# Side-chain changes in a minibinder for a hemerythrin-like protein

The target is a hemerythrin-like domain-containing protein from Nonomuraea, or possibly one domain of it.

Target sequence: MDERVRAFGDELVKVHDWFRGELAKLRAGGDVTDDLRAHCLTFCDALNFHHSGEDRVAFPYLERLRPELKEPLDRLREEHEAIAALVGELRAATGPAAVERVAAELEAHLDYEEKVLVPVLNSLESVPWAVGG

Starting binder sequence: SKELMKSALVFIMRQVFIFLPLTVLESGDEDFAKRFDKEYKKFKEKKDKIDLKKVERVVKKFKPVMKAVLQPLNDKEISEAIDSLKDVVDDLV

Every structure here is a computed prediction, and every effect comes from comparing modelled interfaces rather than from measurement.

## Helix 1, from its end to its middle

Does Glu26→Arg in the binder strengthen or weaken the complex with the target?

Result: It is predicted to weaken it, so the starting design remains the current lead. Glu26, at the end of helix 1, rests against target Tyr61 and forms a salt bridge with target Arg64. Arginine keeps the tyrosine contact but loses the bridge, and placing a positive charge near Arg64 probably adds to the cost.

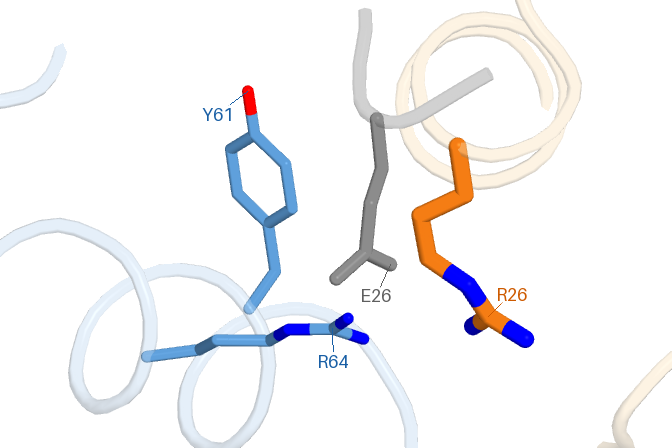
Glu26→Arg, with the old side chain in gray, the new one in orange, and target Tyr61 and Arg64 in blue. Throughout, dashed lines are the polar contacts of just the one model drawn; the text follows the consensus of the predictions, so the two can differ.

True or false: the Leu22→Phe candidate would outperform the current lead in binding the target.

Result: False, the two are predicted to tie, and Leu22 stays. This helix 1 leucine lies against target Ala58 and Tyr61. The larger ring also reaches target Leu62 and Leu121, while binder Phe19 picks up target Phe49 and His50. The extra nonpolar contact brings no evident benefit.

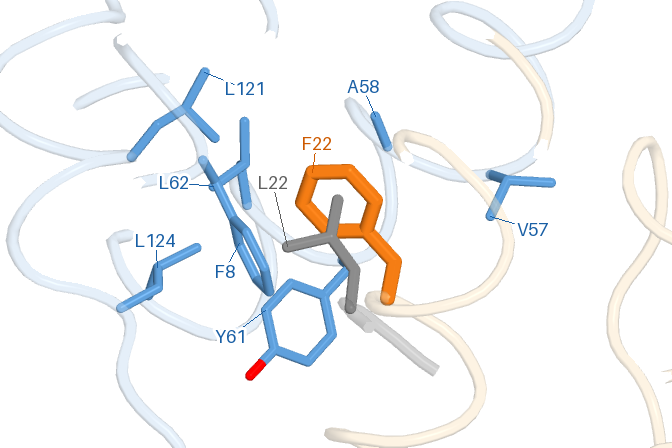
Leu22→Phe among target residues including Ala58, Tyr61, Leu62 and Leu121.

Should Gln15→Tyr go into the binder's affinity-maturation round?

Result: No; it seems to undermine predicted binding and is left out. Midway along helix 1, Gln15 touches target Val15, Phe49 and His50 and hydrogen bonds to the histidine. Tyrosine adds contact with target Phe19 but lacks that bond. Elsewhere, binder Ile12 meets target Phe49, binder Ile18 loses target Leu12 and Val15, and binder Tyr40 stops resting on target Glu11. The missing bond and the ring's bulk may both contribute.

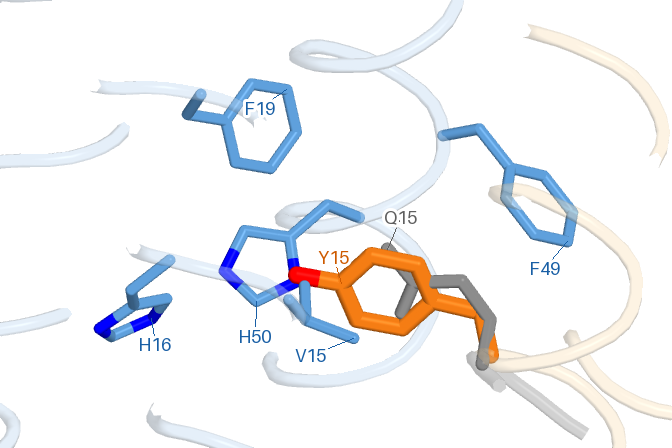
Gln15→Tyr beside target Val15, Phe19, Phe49 and His50.

## Helices 2 and 3 and the rim of the interface

Suppose Lys34→Ala were introduced into the binder. What would happen to its binding?

Result: Little change is predicted, and Lys34 stays. Neither lysine nor alanine keeps a steady contact with the target from this helix 2 position, so shortening the side chain appears to take nothing from the interface.

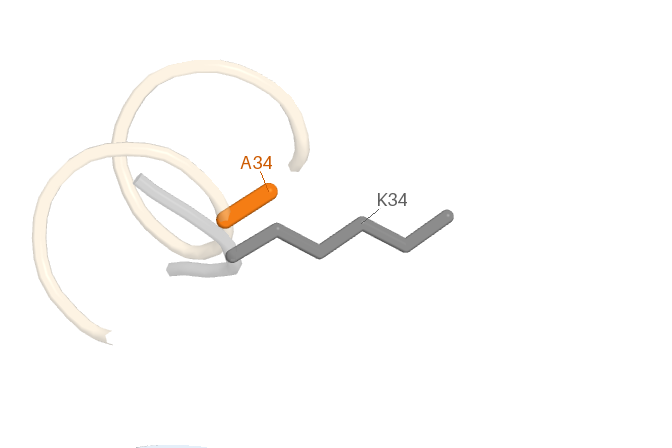
Lys34→Ala, with no target residue near enough to be drawn.

Would Tyr40→Trp hurt how this binder sticks to the target?

Result: No, no real effect is expected, and the current lead stands. Tyr40, in helix 2, touches target Ala7 and Glu11 and hydrogen bonds to the glutamate. Tryptophan lies against target Arg6 and Glu11 without that bond, suggesting that the bond matters little or that the new contact offsets its loss.

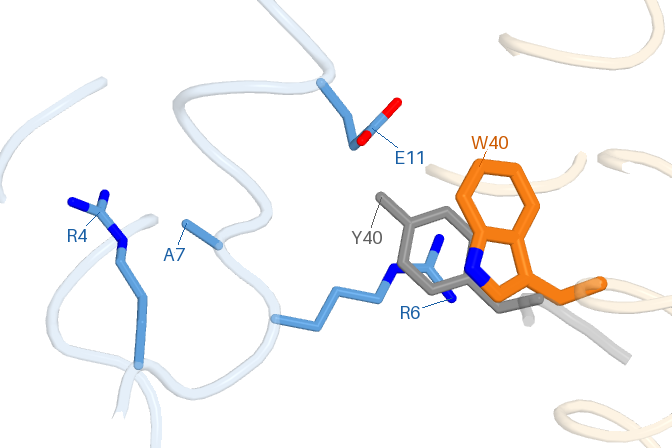
Tyr40→Trp next to target Arg6, Ala7 and Glu11.

Could you tell me whether Glu26→Tyr in the binder tends to improve or spoil binding?

Result: In the predictions it tends to spoil it, so Glu26 is kept. Tyrosine contacts target Tyr61, Arg64 and Gly133, but a neutral ring cannot replace the salt bridge to Arg64. Since arginine also loses that bridge and fares worse, the negative charge is probably what counts here.

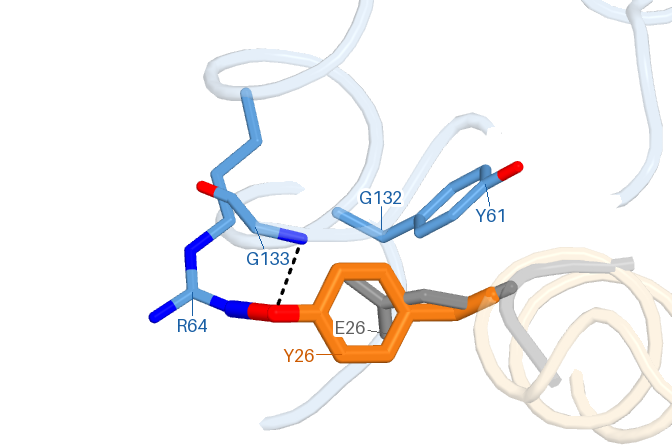
Glu26→Tyr with target Tyr61, Arg64, Gly132 and Gly133.

Does the binder change Glu30→Lys strengthen or weaken the complex?

Result: It is predicted to do neither and is not adopted. Glu30, near the start of helix 2, touches target Ala130, whereas lysine touches target Gly132. Neither forms a salt bridge with the target, which may be why reversing the charge is tolerated.

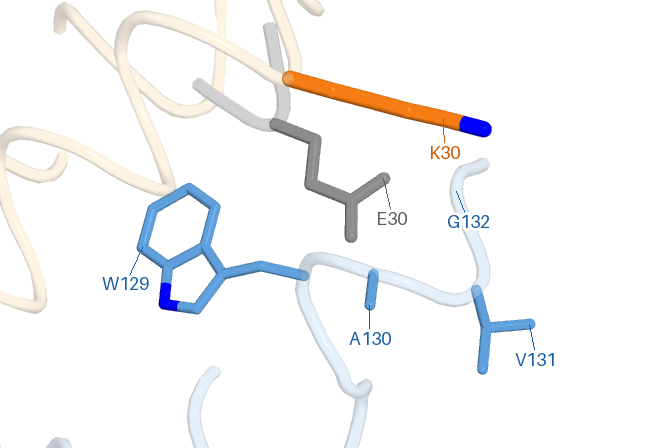
Glu30→Lys along the target stretch from Trp129 to Gly132.

True or false: the Met66→Gln candidate would bind the target better than the current lead.

Result: False, the modelled outcome is a tie, and Met66 stays. From helix 3, both methionine and the similarly sized but polar glutamine rest on target Phe49. Gains and losses elsewhere may balance: binder Leu4 and Phe19 gain target Thr42 and Phe49, respectively, while binder Ile18 and Leu25 lose target Val15 and Leu124.

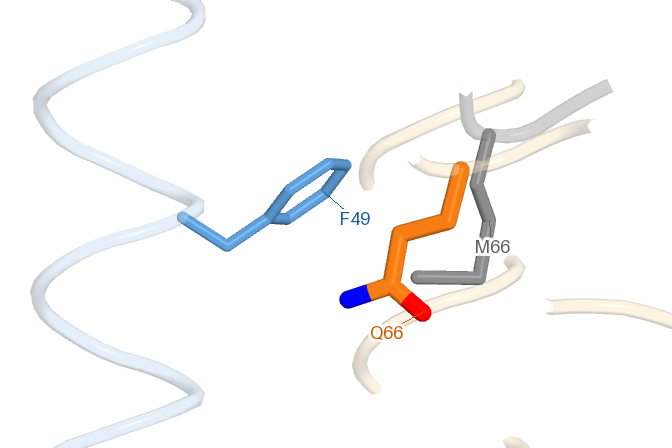
Met66→Gln beside target Phe49.

Should Tyr40→Asn be included when maturing the binder's affinity?

Result: Optional; predicted binding seems unaffected, and Tyr40 is retained. The small amide gives up tyrosine's contacts with target Ala7 and Glu11 and instead hydrogen bonds to the backbone of target Val5. With tryptophan also tolerated, position 40 appears to need neither a ring nor the bond to Glu11.

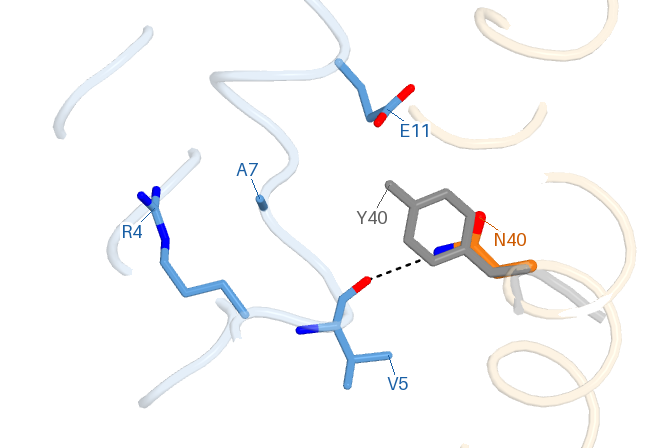
Tyr40→Asn near target Val5, Ala7 and Glu11.

Suppose the binder carried Glu30→Gln. What would become of its binding?

Result: Hardly any change is expected, so the current lead stands. Glutamine removes the charge and loses the contact with target Ala130 without finding another steady partner. Together with the lysine candidate, this suggests that the side chain at position 30 contributes little.

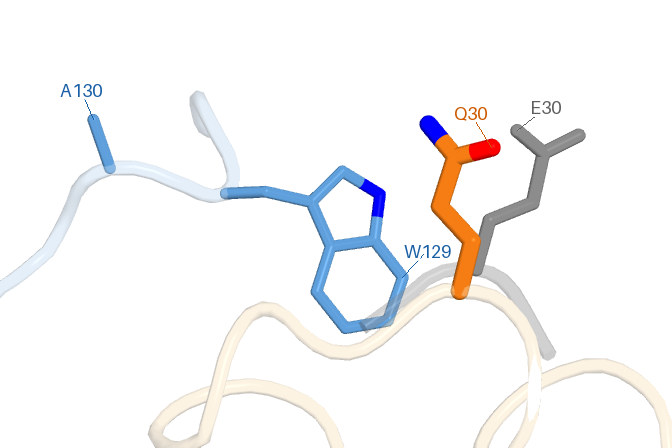
Glu30→Gln with target Trp129 and Ala130.

## Helix 1 near target Ala46 and Phe49

Would Ile12→Asn hurt the binder's hold on the target?

Result: No, it is actually predicted to help a great deal, and this candidate becomes the current lead. Ile12 has no steady target contact, and asparagine only grazes target Ala46 and Phe49. Around it, binder Leu4 gains target Ala38 and Thr42, and binder Gln15 adds a hydrogen bond to the backbone of target Ala46. Binder Arg14 no longer rests on target Lys14 and Val15, nor binder Ile18 on target Leu12. Asparagine's own contacts do not explain so large a gain; it may let helix 1 settle differently.

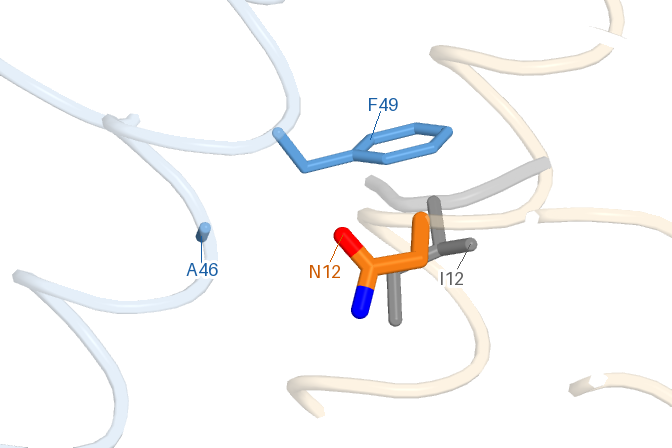
Ile12→Asn near target Ala46 and Phe49.

## Around target Arg6, Phe8 and Trp129

Could you say whether Asp37→Trp in the binder tends to improve or spoil binding?

Result: As modelled, it seems to do neither, and Asp37 stays. In the current lead, this helix 2 aspartate forms a salt bridge with target Arg6 and touches target Trp129. Tryptophan trades these for contact with target Gly133, so this bridge appears replaceable.

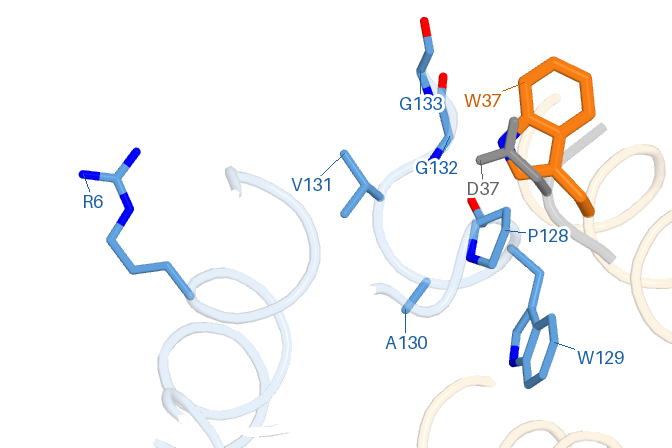
Asp37→Trp among target residues including Arg6, Trp129 and Gly133.

Does Leu22→Ile in the binder make the complex stronger or weaker?

Result: Neither, by prediction, so Leu22 is kept. In the current lead, leucine touches target Phe8, Ala58 and Tyr61. Isoleucine swaps Phe8 for target Val57 and keeps the rest. Like phenylalanine, it still covers Ala58 and Tyr61 with nonpolar surface, which may be enough.

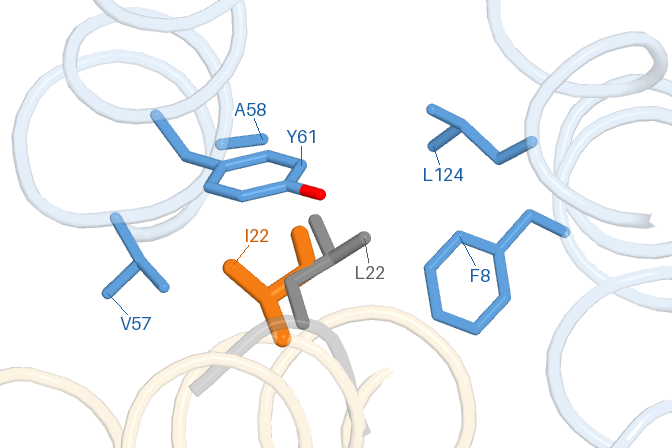
Leu22→Ile with target Phe8, Val57, Ala58 and Tyr61.

## Helix 1 near target Trp18

True or false: the Phe11→Pro candidate would outperform the current lead in binding the target.

Result: True, it is predicted to do better, and it becomes the current lead, carrying Asn12 along. Phe11 lies against target Val15, Trp18, Phe19 and Ala46, whereas proline touches only Trp18. Binder Arg14 regains target Lys14 and Val15, binder Gln15 gains a hydrogen bond to the backbone of target His50, and binder Ile18 loses target Val15. Proline usually disrupts helices because it lacks a backbone amide hydrogen. Here a local bend, or simply removal of the bulky ring, may seat its neighbours better.

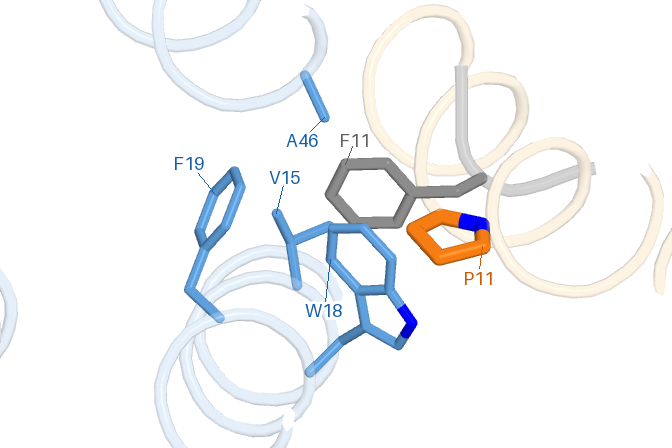
Phe11→Pro beside target Val15, Trp18, Phe19 and Ala46.

## The connecting loop and helix 2

Should Gly28→Ile go into the binder's affinity-maturation round?

Result: No; it is predicted to undermine binding severely, and Gly28 stays. This glycine, in the loop between helices 1 and 2, just brushes target Trp129, and isoleucine finds no steady contact. Binder Pro21 gains target Trp129, but binder Val16, Ile18 and Phe19 lose target Phe49, Leu12 and His50, respectively. Glycine allows backbone angles that a branched residue resists, so a strained turn may be shifting helix 1.

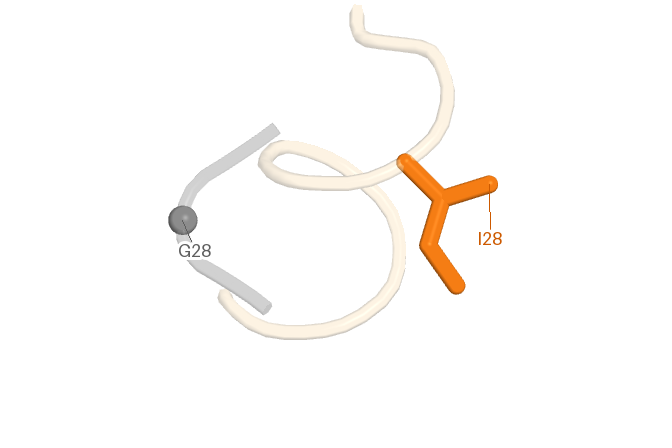
Gly28→Ile, with the old binder laid onto the new pose and no target residue near enough to be drawn.

Suppose Asp37→Ile were introduced into the binder. How would its binding respond?

Result: It is predicted to weaken greatly, and the change is not kept. Aspartate pairs with target Arg6 and touches target Trp129, but the isoleucine candidate cannot be placed reliably, so its contacts are unknown. Losing the salt bridge is not a sufficient explanation, since tryptophan loses it and ties. Isoleucine's branching next to the backbone might disturb helix 2, though that is conjecture.

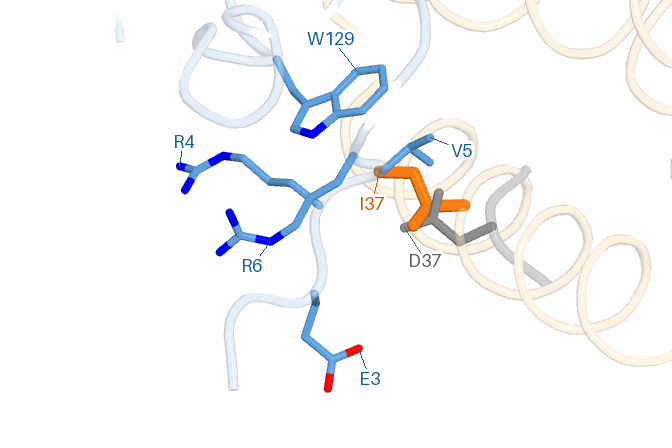
Asp37→Ile with target residues including Arg4, Val5, Arg6 and Trp129.

## The whole interface

The best design overall is Phe11→Pro/Ile12→Asn. It is predicted to bind far better than the start, and its interface is modelled with confidence.

Final binder sequence: SKELMKSALVPNMRQVFIFLPLTVLESGDEDFAKRFDKEYKKFKEKKDKIDLKKVERVVKKFKPVMKAVLQPLNDKEISEAIDSLKDVVDDLV

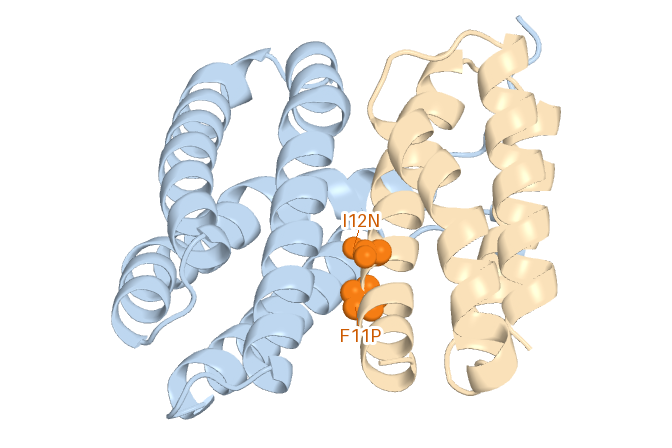
The final complex, with the target in pale blue, the binder in pale orange and the side chains of Phe11→Pro/Ile12→Asn as orange spheres.

What does this target want from a binder?

The predictions favor an interface carried mainly by binder helix 1, with glutamine at position 15 to hydrogen bond with target His50 and an acidic side chain at 26 to pair with target Arg64. Between them, binder Ile18, Phe19, Pro21, Leu22 and Leu25 supply nonpolar contact. Of these only position 22 is varied, and leucine, isoleucine and phenylalanine serve about equally. Asparagine is favored over isoleucine at 12 and, with Asn12 present, proline over phenylalanine at 11, apparently because of how the helix sits.

Binder positions 30, 34, 40 and 66 tolerate the replacements tried, without gain. The predictions disfavor tyrosine at 15, loss of the negative charge at 26, and especially isoleucine in place of Gly28 or Asp37, although position 37 accepts tryptophan.